# Nanobody variants against a rhodanese-related sulfurtransferase

The target is a rhodanese-related sulfurtransferase.

Target sequence: MEEVDTVALITAWESGAPVLDVREDYEYIRGHVPGARSIPLPELSARVGEVPPGETVYVICASGNRSKRGAEILESAGRSAVSVAGGTRAWVSAGREVRRGPTP

Starting nanobody, numbered sequentially: QVQLVETGGGLVQPGGSLRLSCTASGFTFGDYWMNWVRQAPGKGLEWLSGISNDGSEITYADSVKGRFTISRDNAKNTLYLQMNSLQPDDTAVYFCAKESGPYGPNYILDVDDIYWGQGTQVTVSS

Co-folded model of the target and the binder:
Amino acid sequence: MEEVDTVALITAWESGAPVLDVREDYEYIRGHVPGARSIPLPELSARVGEVPPGETVYVICASGNRSKRGAEILESAGRSAVSVAGGTRAWVSAGREVRRGPTP
Amino acid sequence: QVQLVETGGGLVQPGGSLRLSCTASGFTFGDYWMNWVRQAPGKGLEWLSGISNDGSEITYADSVKGRFTISRDNAKNTLYLQMNSLQPDDTAVYFCAKESGPYGPNYILDVDDIYWGQGTQVTVSS
Repeated sequence: MEEVDTVALITAWESGAPVLDVREDYEYIRGHVPGARSIPLPELSARVGEVPPGETVYVICASGNRSKRGAEILESAGRSAVSVAGGTRAWVSAGREVRRGPTP
Repeated sequence: QVQLVETGGGLVQPGGSLRLSCTASGFTFGDYWMNWVRQAPGKGLEWLSGISNDGSEITYADSVKGRFTISRDNAKNTLYLQMNSLQPDDTAVYFCAKESGPYGPNYILDVDDIYWGQGTQVTVSS
């Protein structure tokens, strides 16, 4: 499982890379990376089919801990995935905006 | 010590209404965002609605928008959820939830930042 920092995430995000938020619903709704899709970590193994194949997926949580496990789950299912160190908190600390509510 | 006590649950027929209350103590209620969350049998937690400390910002999940209304009375340290047009899929334990600090909309919430009540059972069945 590979980890990347927020700078790498920003570059990938600007190029349209898929971002997967593995936090619980109530965390996602309070603020998430714009365009990030939501699959809570406990549901991820059963919902891997919703993750598009063929691109490296940037897995994110609040601070970078749960996203490591999320990336491992995706890799075990044959997807290319990286974990974002520092999570959504680091995204906000870098001055980036978040989207609120249940949609990407 | 933070205490949140939910009341007002019960058995109701489809199409019916219930009003849930959450009485708070052990903290300055009017300083904090408050939320309603539910857990249906065999399901994870589903966030329903949030309300800012002064009530000026209110958000709803799409699943309850137009049917549920969150409100608060800071003088009574009480959070409310008015639930209308209830259906069997609304059957769940309903919790009120306090965030750990008086965070504004820029705070990125973590699961460890939340205090929960004991919950109140709502059952929608004919």

Every structure and binding effect described here is computed rather than measured.

## W33Y

How does binding shift, if at all, with the W33Y variant?

Result: Predicted binding shifts upward. The starting nanobody has no reliably modelled position on the target, whereas the variant settles with Y33, in CDR1, against the target's helical R30. Both rings can stack on arginine, so that contact alone doesn't explain tyrosine's advantage. This variant becomes the parent sequence.

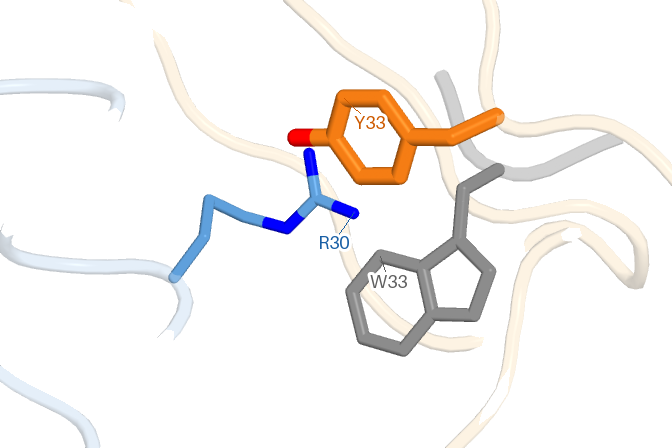
W33Y beside target R30, with the old side chain gray, the new one orange and target residues blue. Dashes in these pictures mark polar contacts in a single prediction; only those that persist from model to model count as bonds in the text.

## Y33D

Is Y33D a favourable change for binding the target?

Result: No, it is predicted to be unfavourable. The model no longer places the binder with confidence. Aspartate could pair with target R30, but a ring's broad face seems to matter more than opposite charge. Y33 stays.

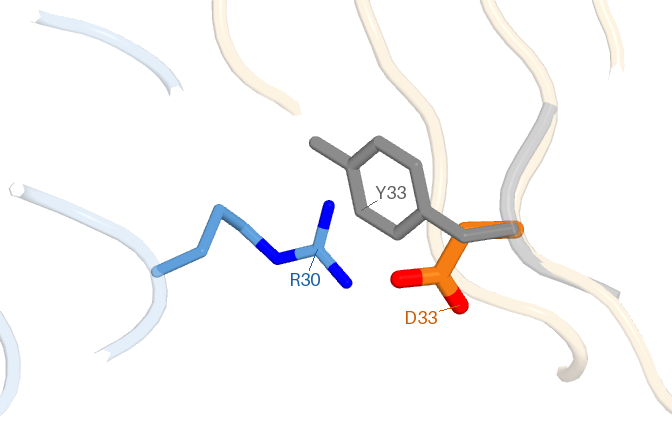
Y33D laid onto the parent's pose, with target R30.

## L109P

Briefly: L109P and binding?

Result: Essentially no predicted effect. In CDR3, L109 rests against target Y26 and E27 and makes a backbone hydrogen bond to R23. Proline, which has no backbone NH, loses that bond and leans on target E27 and R30, while binder V111 loses its packing against E27. The ring's rigidity may offset these losses. The parent keeps leucine.

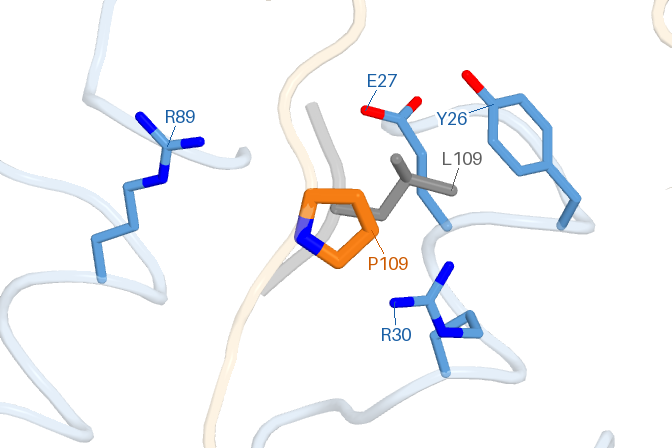
L109P with target Y26, E27, R30 and R89.

## Y107R

Would swapping the parent sequence for the Y107R variant improve our binder?

Result: No, a predicted setback. Binder Y107 only grazes target R30 and R89, and with arginine there the binding mode becomes uncertain. Repulsion from those two positive side chains is a likely cause. Y107 stays.

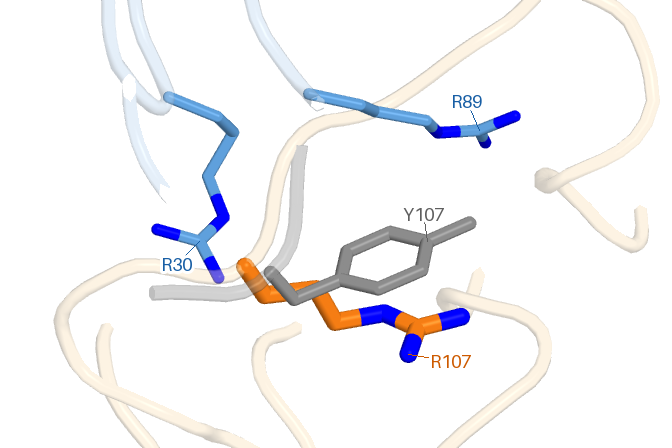
Y107R with target R30 and R89.

## I108V and V111K

Which way, if any, does binding move with I108V and V111K together?

Result: It moves upward in the prediction. Like isoleucine, binder V108 nestles among target A62, T88, R89 and V92, with a backbone hydrogen bond to R89. Binder K111 keeps valine's packing and backbone bond with target E27 and also reaches E24 and R66.

Lysine plausibly suits the two glutamates despite R66's nearby positive charge, though neither mutation is tested alone. Both join the parent sequence.

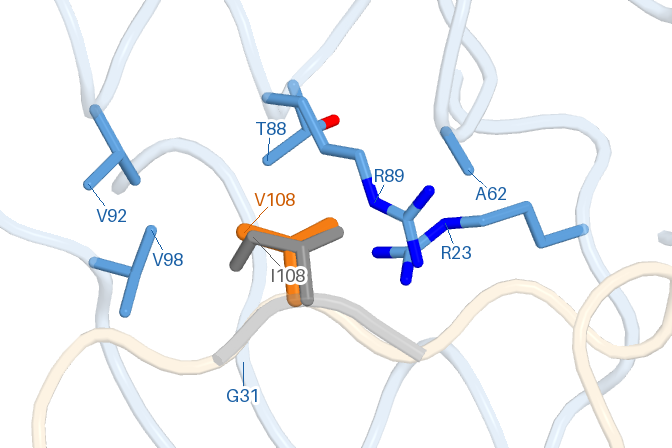
I108V with target R23, G31, A62, T88, R89, V92 and V98.

## P105W

Could you say whether P105W is favourable for binding?

Result: It is predicted to be strongly unfavourable. Either residue merely brushes target V98 and R100. Elsewhere, binder E57 loses its salt bridge to target R100, and binder V108 loses contact with target A62. Proline may hold CDR3 in a shape that bulky tryptophan disturbs. P105 stays.

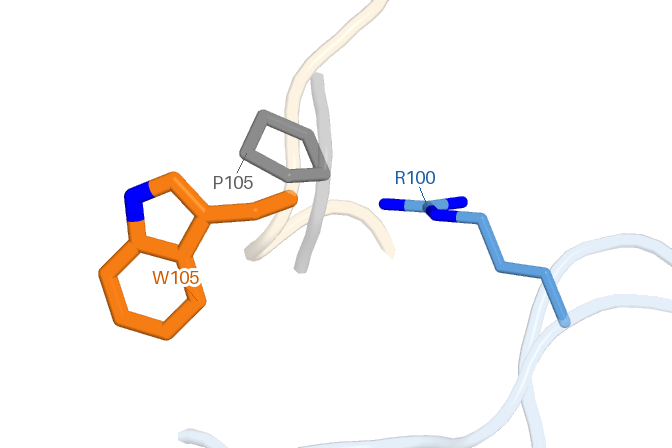
P105W with target R100.

## L109Y

In short, what does L109Y do to binding?

Result: It greatly impairs predicted binding. In the current parent, L109 fits against target Y26, E27 and R30, its backbone bonded to target R23. The variant has no dependable placement, suggesting that tyrosine is too large for this spot on the helix. Leucine stays.

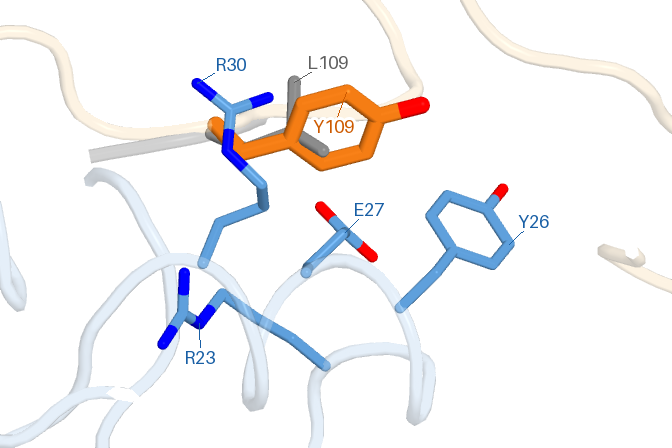
L109Y with target R23, Y26, E27 and R30.

## L109N

Would the L109N variant be an improvement on the parent sequence?

Result: No, a large computed setback. The same leucine contacts give way to an uncertain arrangement. Asparagine is close to leucine in size, so its polar amide is probably a poor substitute for a hydrophobic surface. The parent is unchanged.

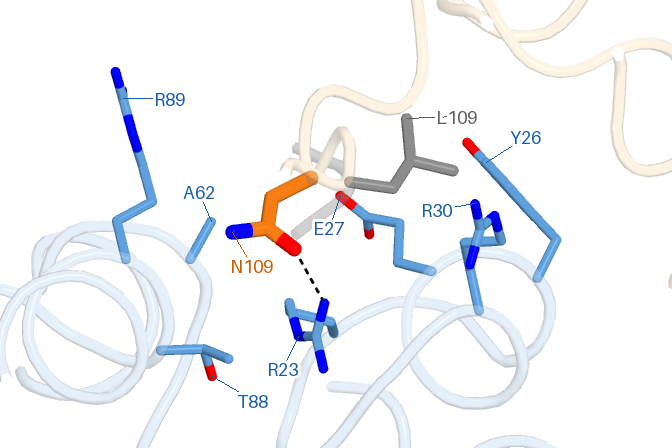
L109N with target R23, Y26, E27, R30, A62, T88 and R89.

## Y33W

Can you tell me how binding shifts with Y33W?

Result: Modelled binding shifts upward. Both rings lie against target R30, and tryptophan offers the broader face. Yet tyrosine was preferred before the binder acquired V108 and K111, so the choice seems to depend on the rest of the sequence. The contacts don't explain the reversal. W33 returns to the parent.

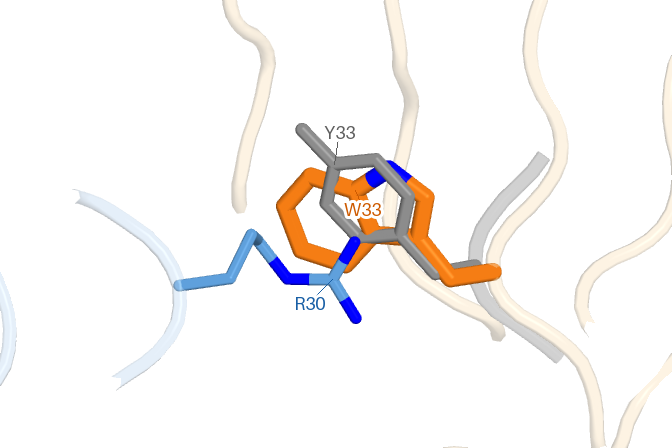
Y33W with target R30.

## G104S and V108I

Are G104S and V108I a favourable pair for binding?

Result: Yes, the prediction is favourable. Binder position 104 makes no lasting target contact as glycine or serine, and I108 touches the same target residues as valine. Nearby, binder D110 gains a hydrogen bond to target S63. A subtle adjustment of the loop could be responsible, but neither mutation can take sole credit. Both are carried forward.

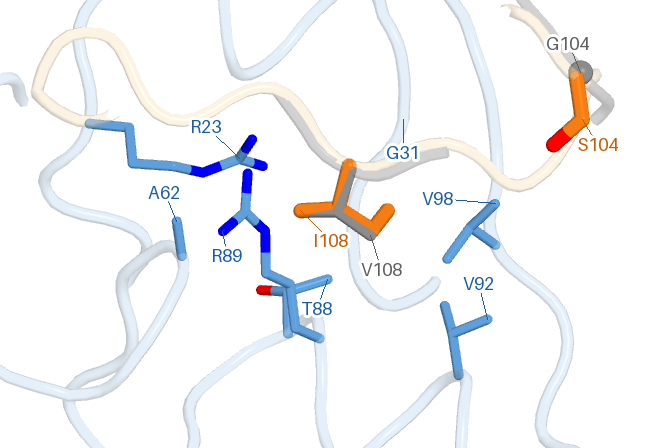
V108I and G104S with target R23, G31, A62, T88, R89, V92 and V98.

## D110R and K111M

Briefly: D110R plus K111M, and binding?

Result: Predicted binding is badly impaired. Binder D110, although close to the negative target E27, touches target A62, hydrogen-bonds to S63 and forms a salt bridge with R66. Binder K111 lies along target E24, E27 and R66.

With both replaced, the model finds no convincing complex. Arginine would presumably repel target R66, and methionine offers the glutamates no charge, but these effects can't be separated. Neither mutation is kept.

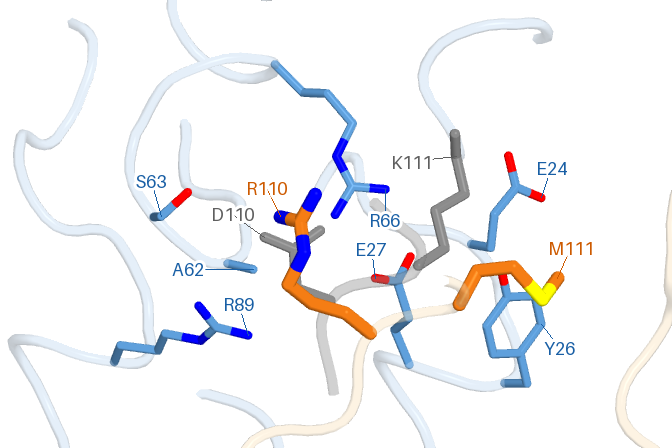
D110R and K111M with target E24, Y26, E27, A62, S63, R66 and R89.

## Y103V

Would trading the parent sequence for the Y103V variant help against the target?

Result: No, a major predicted setback. Binder Y103 hydrogen-bonds to target R100, whereas short, nonpolar valine makes no persistent contact. The bond from binder D110 to target S63 also disappears, and new packing of binder N106 against target V92 apparently can't compensate. Y103 stays.

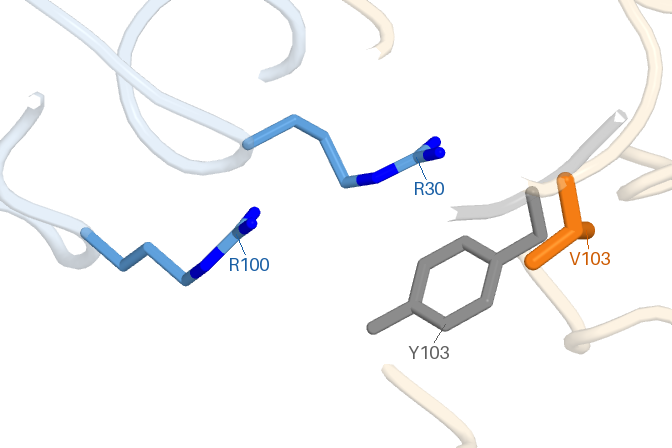
Y103V with target R30 and R100.

## I108V and I114Y

How does binding change, if at all, with I108V and I114Y?

Result: It is predicted to fall sharply. In the parent, I108 sits among target A62, T88, R89 and V92, while binder I114 has no stable target contact. The variant can't be placed reliably. Since V108 was tolerated earlier, Y114 may be distorting CDR3, though this pair doesn't isolate it. Both mutations are dropped.

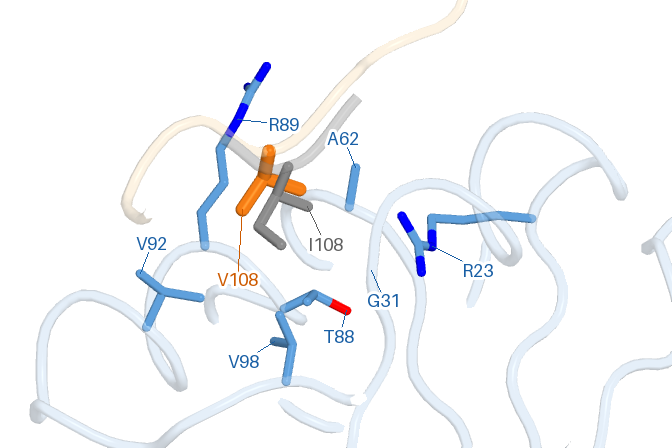
I108V with target R23, G31, A62, T88, R89, V92 and V98.

## W33E

Could you say whether W33E favours binding?

Result: It is highly unfavourable in the prediction. Without the ring against target R30, the binder's position becomes uncertain. As with aspartate, a negative charge seems unable to replace aromatic packing here. W33 stays.

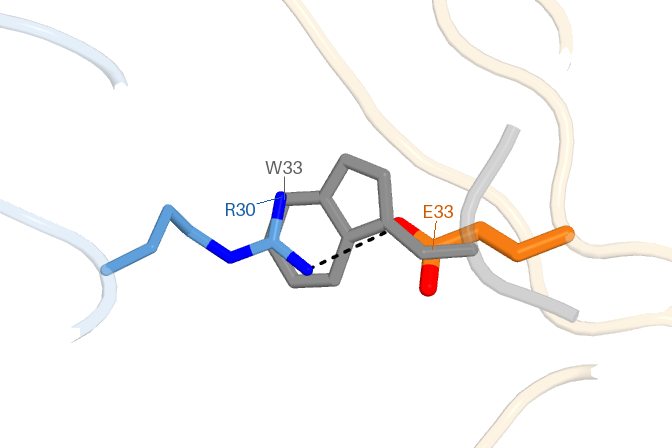
W33E with target R30.

## Y107W

Y107W and binding?

Result: It improves predicted binding. Where tyrosine only skims target R30 and R89, tryptophan sits against R89. Its larger ring system probably reaches the arginine more easily and may allow a cation–π interaction. W107 joins the parent sequence.

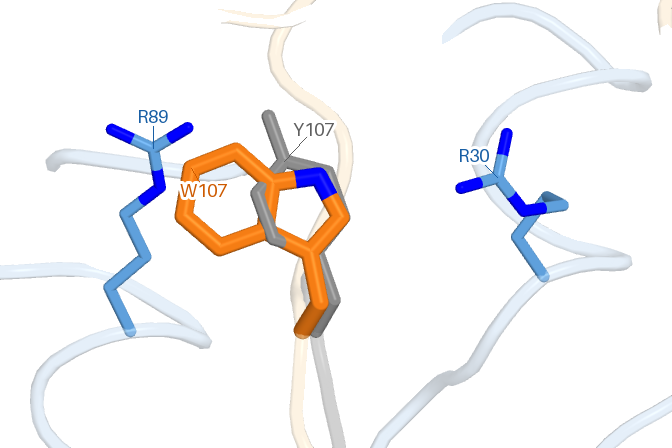
Y107W with target R30 and R89.

## K111N

Would replacing the parent sequence with the K111N variant improve our binder?

Result: No, a large setback is predicted. Asparagine keeps the packing and backbone bond with target E27, and even hydrogen-bonds to target R66. However, it no longer reaches target E24, and binder D112 loses its salt bridge to R66. Lysine's length and charge appear to be worth more than the new bond. K111 stays.

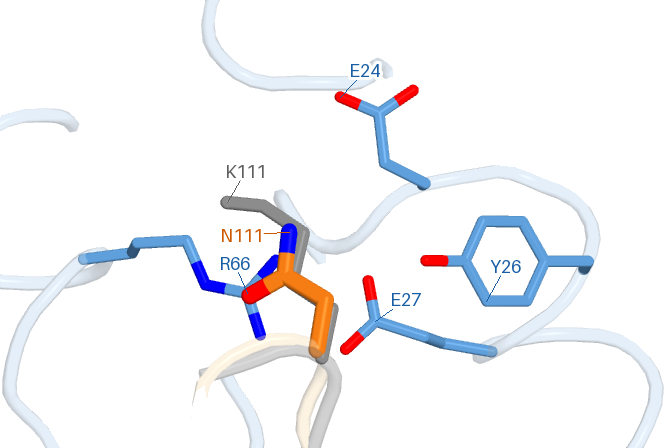
K111N with target E24, Y26, E27 and R66.

## The resulting design

The best variant differs from the start by G104S, Y107W and V111K. Its predicted binding is far better, and its interface is modelled with confidence.

Final sequence: QVQLVETGGGLVQPGGSLRLSCTASGFTFGDYWMNWVRQAPGKGLEWLSGISNDGSEITYADSVKGRFTISRDNAKNTLYLQMNSLQPDDTAVYFCAKESGPYSPNWILDKDDIYWGQGTQVTVSS

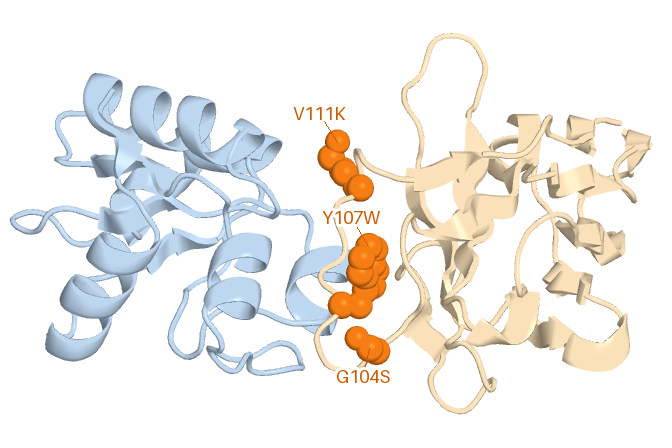
The whole final complex, with the target pale blue, the binder pale orange and side chains that differ from the start as orange spheres.

## What this target wants from a binder

The site is rich in arginine, and the predictions favour meeting it with both rings and acids. Binder W33 and W107 lie against target R30 and R89, and binder Y103 hydrogen-bonds to target R100. Salt bridges join binder E57 to target R100, binder E99 to target R30, binder D110 and D112 to target R66, and binder D113 to target R89.

In the middle of CDR3, the predictions favour a branched hydrophobic residue at 108, a compact nonpolar one at 109 (leucine or proline), and lysine at 111, long enough to reach target E24. Binder P105 is worth keeping despite its slight contact, probably for loop shape.

They disfavour acids at binder position 33, valine at 103, tryptophan at 105, arginine at 107, tyrosine or asparagine at 109, and asparagine at 111. The pairs D110R with K111M and I108V with I114Y are also predicted to be costly.